Interviewer: The target is the bacterial outer membrane lipoprotein Blc: MWRLAMVMALCPGWALAQEYDKARLIGDWYEVAQTPTLLEQDCHGTTAKVAAREDTRLTLKIACRKGSLTGTILPIEGVLVETATAAFGLRLIQLSELGTINLVVLWQAPDDSMAAIGGTRGEVGWVWSKTPVPDPAGLAAARQALVTSGFRASAIRPVPQ

The starting minibinder is: MDIFELLRKFIKKAKEIAKEVMKDSDSITIIPPFSVEDNELVLQFYDEKTGEVLIVKQDKNGNISYELKQE

A model of the two together, with the target as the first chain:
Amino acid sequence: MWRLAMVMALCPGWALAQEYDKARLIGDWYEVAQTPTLLEQDCHGTTAKVAAREDTRLTLKIACRKGSLTGTILPIEGVLVETATAAFGLRLIQLSELGTINLVVLWQAPDDSMAAIGGTRGEVGWVWSKTPVPDPAGLAAARQALVTSGFRASAIRPVPQ
Amino acid sequence: MDIFELLRKFIKKAKEIAKEVMKDSDSITIIPPFSVEDNELVLQFYDEKTGEVLIVKQDKNGNISYELKQE
């Protein structure tokens, strides 16, 4: 008598959001959506570059083209310090007076193609993509992560690329 | 106008107000400016021990106001 046994893989209770490796954030990104901020108004072709430092911190360099895809670059630069799993303190070099902006990686695609990042008090919401035209399903998931964390869907605007 | 210079001036003034209004607080978190109505600077100071929030605003004409409330 033959029995077919279906073997279900049991993952021992880990949650991906609880085991985030900050190295997944390193690299070059297109900012494909954002919530409005005074600093990133009228941005086009916005990119974010995250790089490792020698002291376990990360550098963040955002380049926003003001007014058009050929506009003058507004460089926004800072340092990221991991404060907890998937959580970072951002200090802006040009605005050290502001202190620390607390950020969370709310969602990241398993293949690292896209990430949703939000300020813990709603200061900013970002969707970063490895491609300038983001995968629609990934974009929908990233936007949903921002909405689930408290951002209004209508406030998450596309960034022209 | 240099947007960073504008923001530095606003942040400096807002911190001076917070020092006066929340002078006994040592656990204050600054929430960065974000657009409330697209033309107004807003900075919030949150005291994590008391739950007080100081909201400092600068309108498009440069007028500064503030409000202290319990979160």
């Amino acid at each position: 008598m033959w029995r077919l046994a279906m073997v279900m893989a049991l993952c021992p209770g880990w949650a991906l959001a609880q085991e985030y490796d900050k190295a997944r954030l390193i690299g070059d990104w297109y900012e494909v959506a954002q919530t409005p901020t005074l600093l990133e108004q009228d941005c086009h072709g916005t990119t974010a570059k995250v790089a490792a430092r020698e002291d376990t911190r990360l550098t963040l360099k955002i380049a926003c083209r003001k007014g058009s895809l050929t506009g003058t670059i507004l460089p926004i630069e800072g340092v990221l310090v991991e404060t907890a799993t998937a959580a970072f303190g951002l200090r802006l070099i040009q605005l050290s007076e502001l202190g620390t902006i607390n950020l969370v990686v709310l969602w990241q695609a398993p293949d690292d193609s896209m990430a949703a990042i939000g300020g813990t008090r709603g200061e900013v919401g970002w969707v970063w993509s490895k491609t300038p035209v983001p995968d629609p399903a990934g974009l929908a998931a990233a936007r949903q992560a921002l909405v689930t964390s408290g951002f209004r869907a209508s406030a998450i605007r596309p960034v022209p690329q | 106008m240099d947007i960073f210079e504008l923001l530095r001036k606003f942040i400096k003034k807002a911190k001076e107000i917070a020092k006066e209004v929340m002078k006994d607080s040592d656990s204050i978190t600054i929430i960065p400016p974000f657009s409330v109505e697209d033309n107004e600077l807003v900075l919030q100071f949150y005291d994590e021990k008391t739950g007080e929030v100081l909201i400092v605003k600068q309108d498009k004409n440069g007028n500064i106001s503030y409000e202290l409330k319990q979160e």

Designer: Every structure and every change in binding here comes from computation, not measurement.

Interviewer: What does E37D+L41M do to the binder?

Designer: It is predicted to be neutral. Loop position 37 makes no steady contact with either acid. On strand 2, M41 reaches target L38, which the leucine does not. Binder P33 also meets L38, but I30 loses target L98, so the gains and loss may cancel. The starting design remains the parent, the design we build on and compare against.

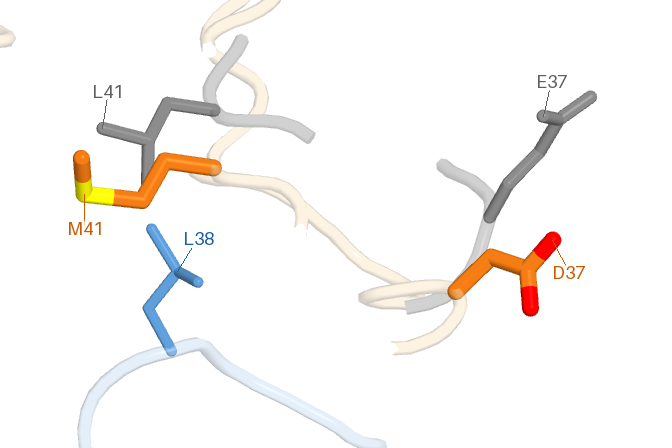
L41M and E37D near target L38, with old side chains gray, new ones orange and target residues blue. Only one of the repeated predictions is pictured each time, with dashes for its possible hydrogen bonds; the discussion ignores those that don't recur across predictions.

Interviewer: How about F4Y+F34Y+D38K?

Designer: Computed binding goes up, and this becomes the parent. On helix 1, Y4 keeps the phenylalanine's packing against target L39, L74 and Q94, adds L95, and hydrogen-bonds to the backbone of P75. Tyrosine suits such a site, offering a ring for the leucines and a hydroxyl for the backbone. In the loops, Y34 rests on target G122 where F34 only grazes E123, and position 38 stays out of contact. F4Y is a plausible contributor, but this step doesn't isolate it.

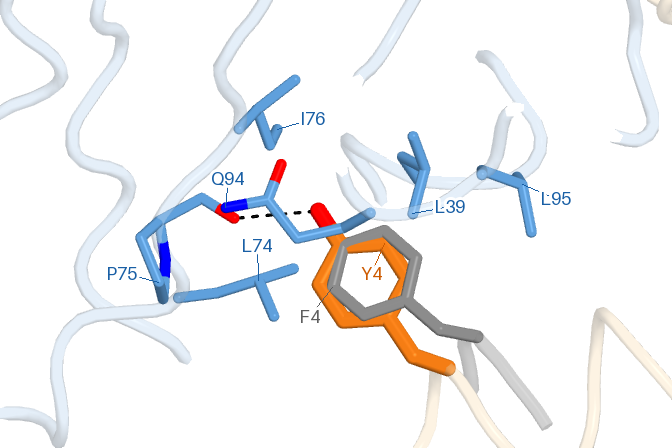
F4Y among target L39, L74, P75, Q94 and L95.

Interviewer: What happens with K15S+T29D+I30Q?

Designer: Predicted binding is weaker. On helix 1, the short S15 loses the lysine's hydrogen bond to the backbone of target E97. On strand 1, D29 gains a salt bridge with target R121, while Q30 trades hydrophobic packing on target L98 for a bond to its backbone. Binder R8 gains a salt bridge to E97, but Y46 stops packing on R121. The new polar contacts apparently don't repay the losses.

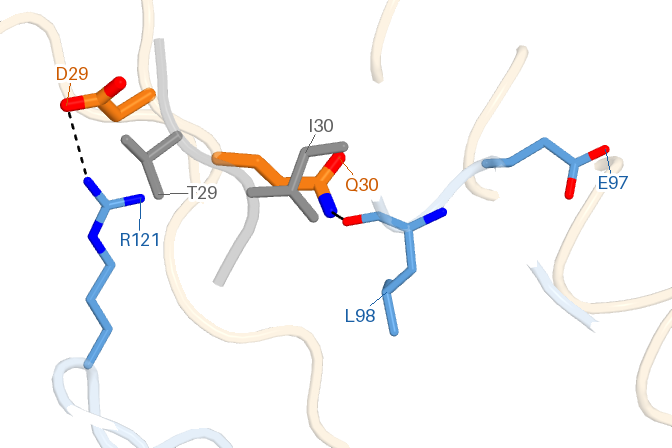
I30Q and T29D with target E97, L98 and R121.

Interviewer: And K23P+N39G+L43I?

Designer: That is predicted to be beneficial, and all three carry forward. Loop positions 23 and 39 have no steady target contact before or after, and strand 2's I43 gives up the leucine's faint touch on target L38 and L98. Elsewhere, binder I3 packs on L38, T29 packs on target R121, and P33 forms a backbone-to-backbone hydrogen bond with L38. Proline and glycine can favor particular turns, so the effect may be indirect, through the binder's shape.

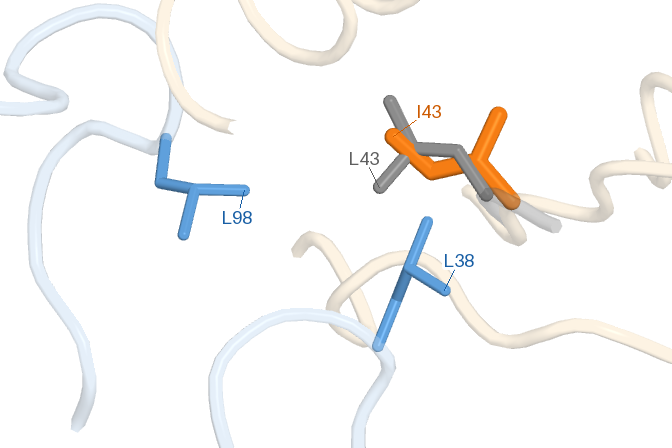
L43I beside target L38 and L98.

Interviewer: Where does S35I+Y46E+E48T lead?

Designer: Computed binding goes down. Loop residue I35 packs on target Q41, where serine only brushes L38. On strand 2, Y46 both packs against and hydrogen-bonds to target R121; E46 offers a salt bridge instead, while T48 gives up the one loop residue E48 makes. Binder I3 and P32 also lose their packing on target L38 and L98, respectively. An aromatic ring plus an acid may hold that arginine better than an acid alone.

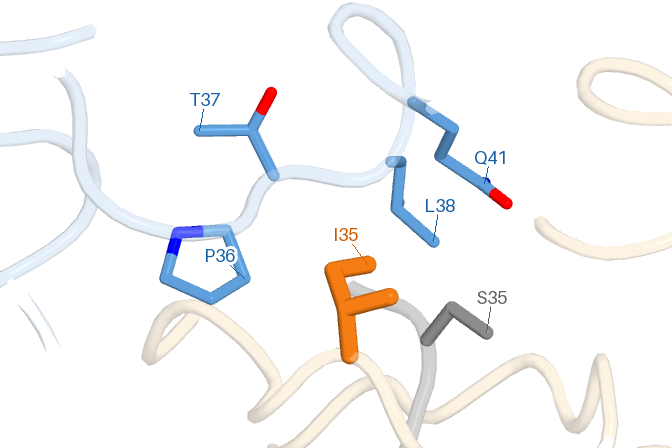
S35I near target L38 and Q41, with the old binder laid onto the new pose.

Interviewer: What about I30E+S35K?

Designer: The pair is predicted to be deleterious. E30 hardly reaches target L98, which the isoleucine packs against, and K35 grazes target L38 just as serine does. Binder Y46 and E48 also lose their polar bonds to target R121. A carboxylate is a poor partner for leucine, which may explain part of the drop.

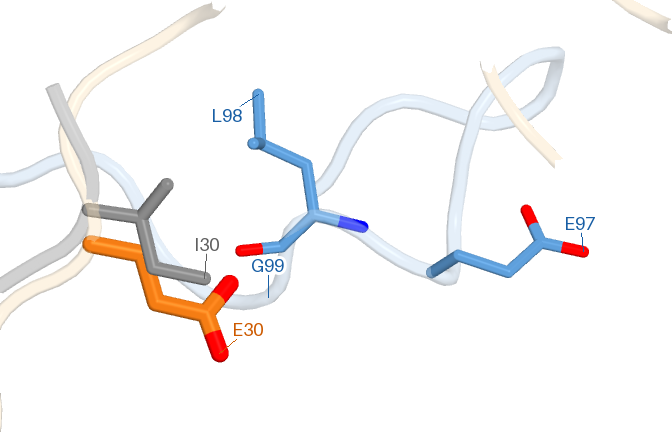
I30E next to target E97, L98 and G99.

Interviewer: How does I30K+P33Y+E48L fare?

Designer: Predicted binding is much weaker, and the binder shifts on the target. K30 leaves target L98 to lie against R121. Y33 loses the proline's backbone bond to target L38, and L48 cannot form the salt bridge to R121. Binder I3, T29 and P32 shed contacts too. Disturbing several anchors together probably accounts for the size of the loss.

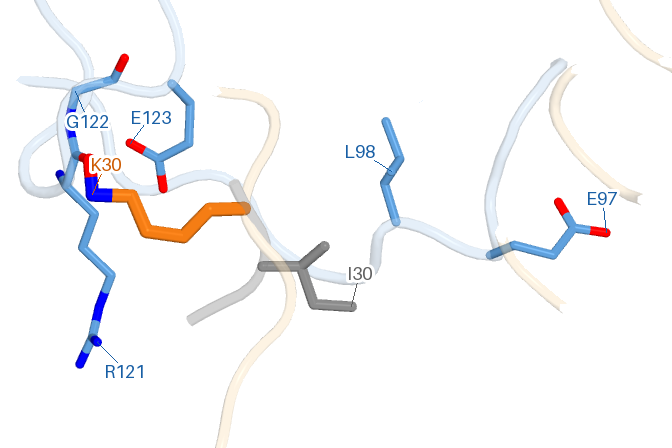
I30K with target L98, R121 and E123.

Interviewer: Take P32L+E71R.

Designer: It lowers computed binding. Loop residue P32 packs on both target L98 and E123, whereas leucine keeps only L98. The terminal R71 loses the glutamate's light touch on target R121. Binder P33's backbone bond to target L38 disappears, as does Y46's hydrogen bond to R121. The rigid proline may be what positions this loop for its neighbors.

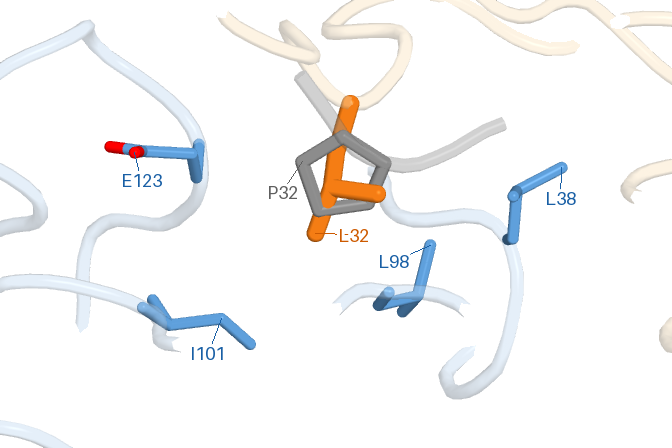
P32L among target L38, L98, I101 and E123.

Interviewer: What comes of I3V+R8Y+K15Y?

Designer: Computed binding falls sharply. All three sit on helix 1. In the parent, I3 packs on target L38 and L74, R8 hydrogen-bonds to the backbone of target Q94 and lies against E97, and K15 bonds to the backbone of E97. The variant has no reliable placement on the target, so there are no new contacts to interpret.

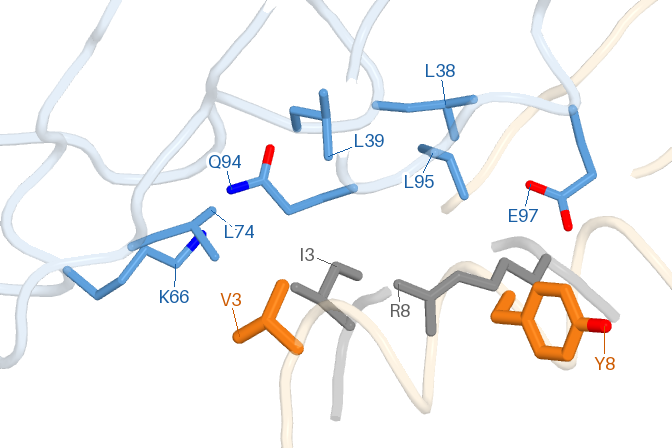
R8Y and I3V with target L38, L74, Q94 and E97.

Interviewer: And I3M+R8Y, leaving K15 in place?

Designer: This is predicted to be strongly deleterious. M3 only skims target L38, L39, K66 and L74, in place of the isoleucine's packing. Y8 still lies against target E97 but loses the bond to Q94's backbone, which arginine's long, flexible side chain seems better shaped to reach. Binder K15 gains a salt bridge to E97, while P32 loses target L98. Keeping the lysine isn't enough.

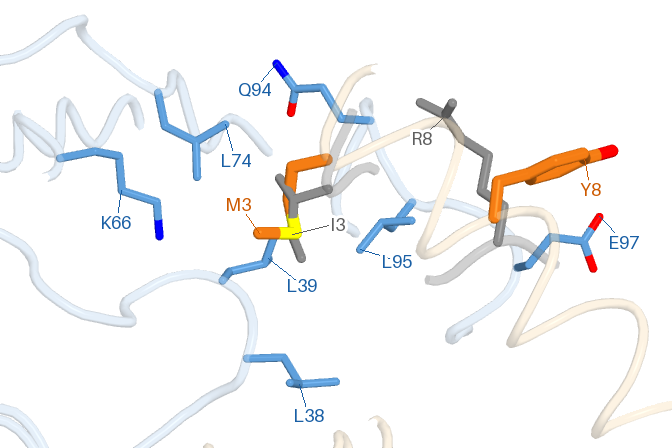
I3M and R8Y with target L38, L39, L74, Q94 and E97.

Interviewer: What is the effect of I31E+S35W?

Designer: Binding is predicted to weaken. On strand 1, E31 swaps packing on target E123 for a salt bridge with R121, and the large W35 packs on target L38 and Q41. However, binder I30 and P32 both come off target L98, though P33 moves onto it, and I3 leaves L38. The new contacts seem to come at the cost of existing hydrophobic packing.

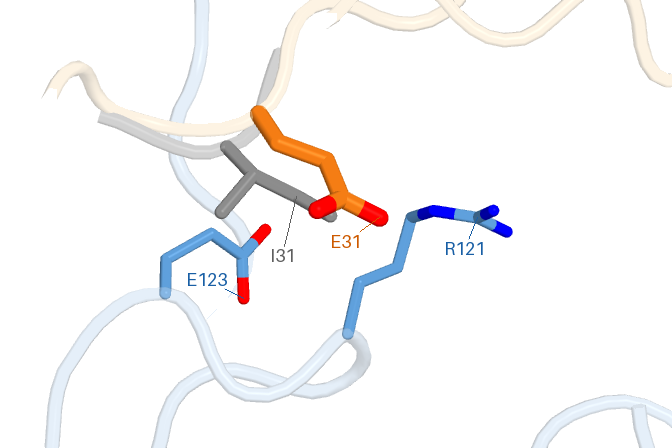
I31E beside target R121 and E123.

Interviewer: How about R8W+K15Y+E71N?

Designer: Predicted binding drops steeply, and no dependable docked arrangement emerges. The parent's R8 and K15 bond to the target backbone at Q94 and E97, while E71 only brushes target R121. I suspect that bulky rings are poor stand-ins for those flexible, positive side chains, but without a pose that remains an inference.

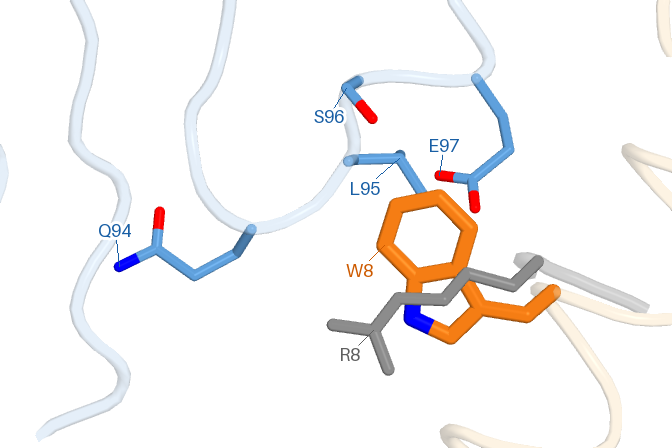
R8W near target Q94, L95 and E97, with the variant laid onto the earlier design's pose.

Interviewer: What does P32V+P33A+E48I give?

Designer: Weaker predicted binding. V32 loses the proline's packing on target L98 and E123, merely grazing R121 and G122. A33 packs on target L38 but lacks the backbone bond. I48 forfeits the salt bridge to R121, and binder Y46 lets go of that arginine too. Replacing both prolines may loosen the loop, though the lost acid could matter as much.

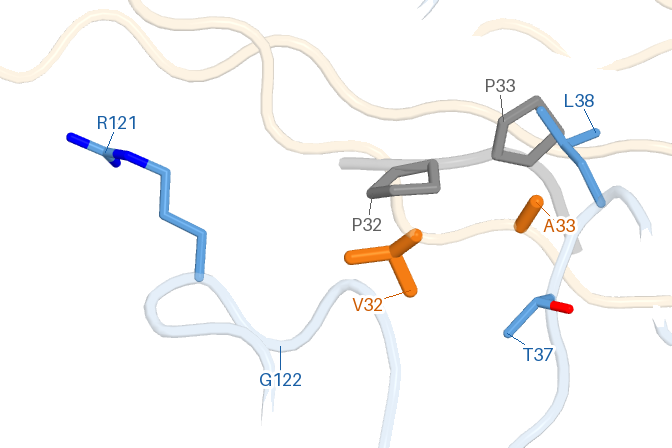
P32V and P33A near target L38, R121 and G122, with the old binder laid onto the new pose.

Interviewer: And L6M+T29S+E48P?

Designer: Computed binding declines, with a shift in the pose. On helix 1, M6 loses the leucine's marginal contact with target L38. S29 keeps the threonine's packing on target R121 and adds a hydrogen bond, but P48 loses its salt bridge there and binder Y46 its hydrogen bond. The serine's hydroxyl apparently cannot make up for them.

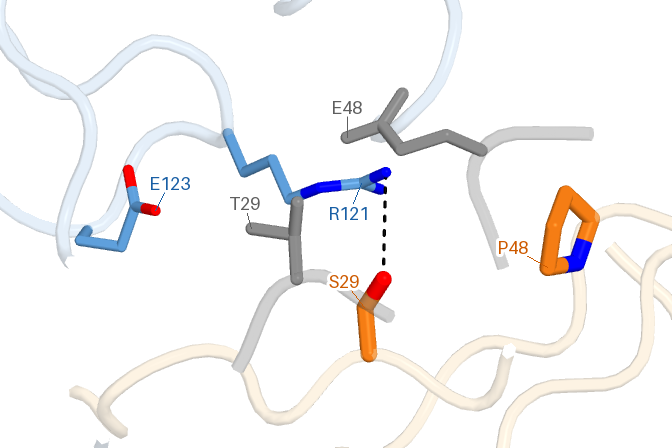
T29S and E48P with target R121 and E123.

Interviewer: What follows from I3E+R8M+K15Q?

Designer: A large loss in predicted binding, with the binder repositioned. E3 leaves target L38 and L74 and just brushes K66. M8 and Q15 lose the bonds to the target backbone, with M8 skimming L39 and Q94, and Q15 resting on L98. Binder Y4 loses target L39, Q94 and its bond to P75. New contacts appear, including a backbone bond from binder I28 to target T100, but they don't seem to offset the dislodged helix.

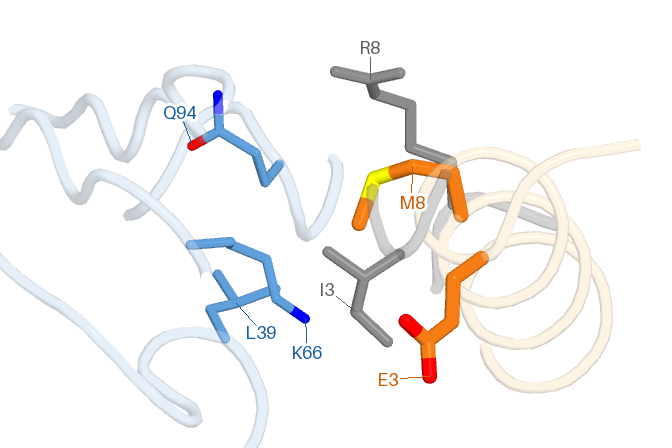
R8M and I3E near target L39, K66 and Q94, with the old binder laid onto the new pose.

Interviewer: How does K12R+L41M turn out?

Designer: Predicted binding is stronger, making this the parent. On helix 1, R12 keeps the lysine's packing on target E97 and adds a salt bridge, a good use of arginine's broad charged tip. M41 packs on target L38, which the leucine only grazes. Binder P33 and S35 also pack there, while I3 comes away. L41M is part of a neutral step earlier, which hints at K12R, but the parent differs, so the credit stays shared.

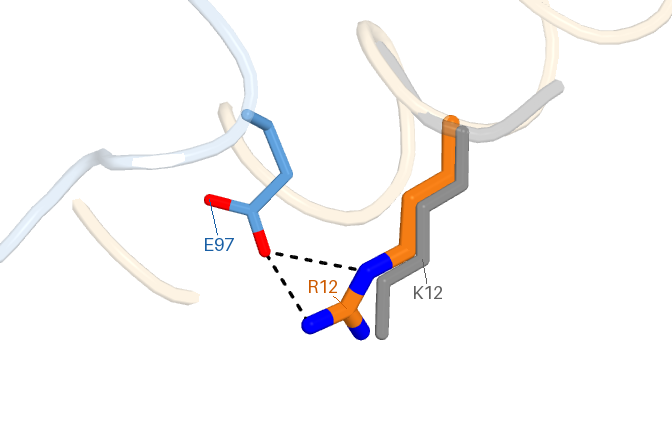
K12R beside target E97.

Interviewer: What about R8Y+P32R+E48W?

Designer: The combination is predicted to be severely deleterious. It removes the side chains that bond to the backbone of target Q94, pack on L98 and E123, and pair with R121. No trustworthy pose results, so the contacts can't show which replacement matters most.

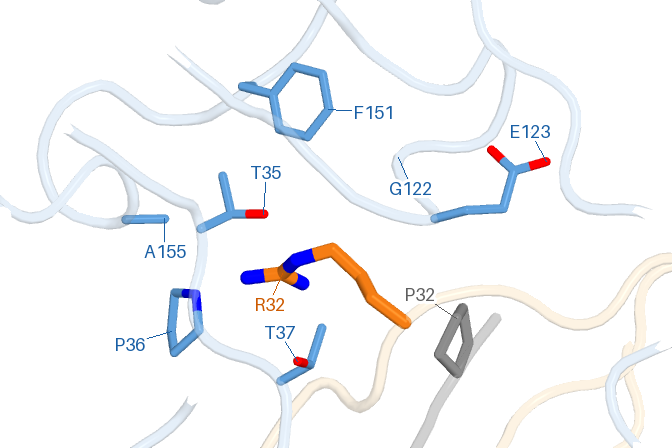
P32R near target P36, T37, G122 and E123, with the variant laid onto the earlier design's pose.

Interviewer: And D26K+S35E?

Designer: Computed binding is essentially unchanged, so the parent stays. Loop position 26 has no steady contact with either charge. E35 exchanges serine's packing on target L38 for a hydrogen bond to Q41, and binder I3 loses target L39. It looks like an even trade.

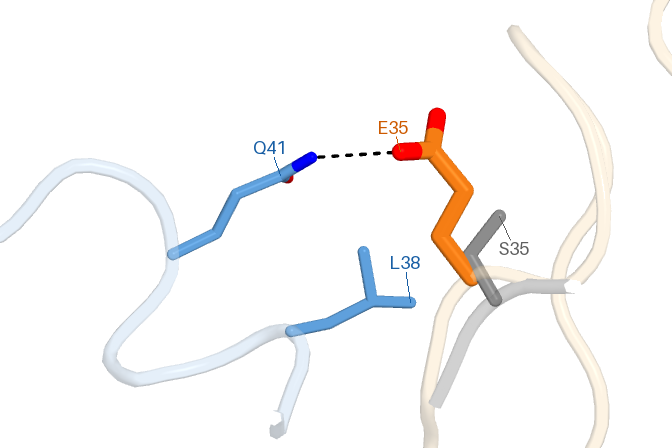
S35E with target L38 and Q41.

Interviewer: Which design comes out best overall?

Designer: The one carrying F4Y+K12R+K23P+F34Y+D38K+N39G+L41M+L43I. It has a confidently modelled interface and far stronger predicted binding than the start: MDIYELLRKFIRKAKEIAKEVMPDSDSITIIPPYSVEKGEMVIQFYDEKTGEVLIVKQDKNGNISYELKQE

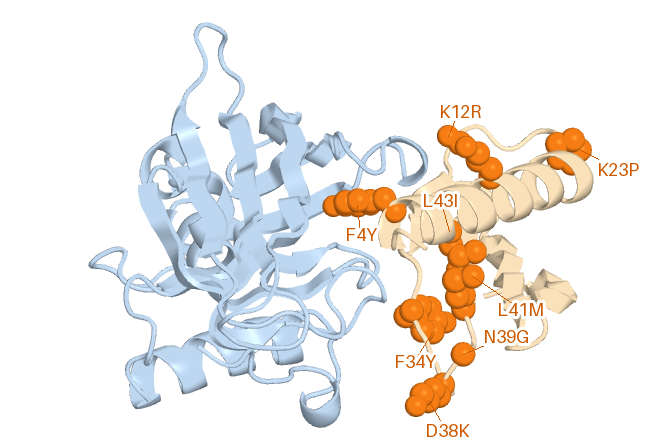
The whole final complex, with the target pale blue, the binder pale orange and side chains that differ from the start as orange spheres.

Interviewer: So what does this target want from a binder?

Designer: The predictions favor hydrophobic cover for its leucines, with polar bonds alongside. On the binder's helix 1, I3, Y4, L7 and I11 together cover target L38, L39, L74, L95 and L98, and Y4's hydroxyl reaches the backbone of P75. Long, positive side chains at binder positions 8, 12 and 15 engage target Q94 and E97.

Further along, the predictions favor a hydrophobic I30 against target L98, prolines at 32 and 33, and M41 against target L38. Binder T29 and I31 lie against target R121 and E123, while the aromatic Y46 and acidic E48 hold R121.

They disfavor polar or charged residues at binder position 30, replacing either proline, and losing the acid at 48. Every variant that replaces R8 has much weaker predicted binding, and a new salt bridge is no assurance of gain when existing packing is lost. Because the substitutions come in groups, these preferences are inferred from patterns across steps.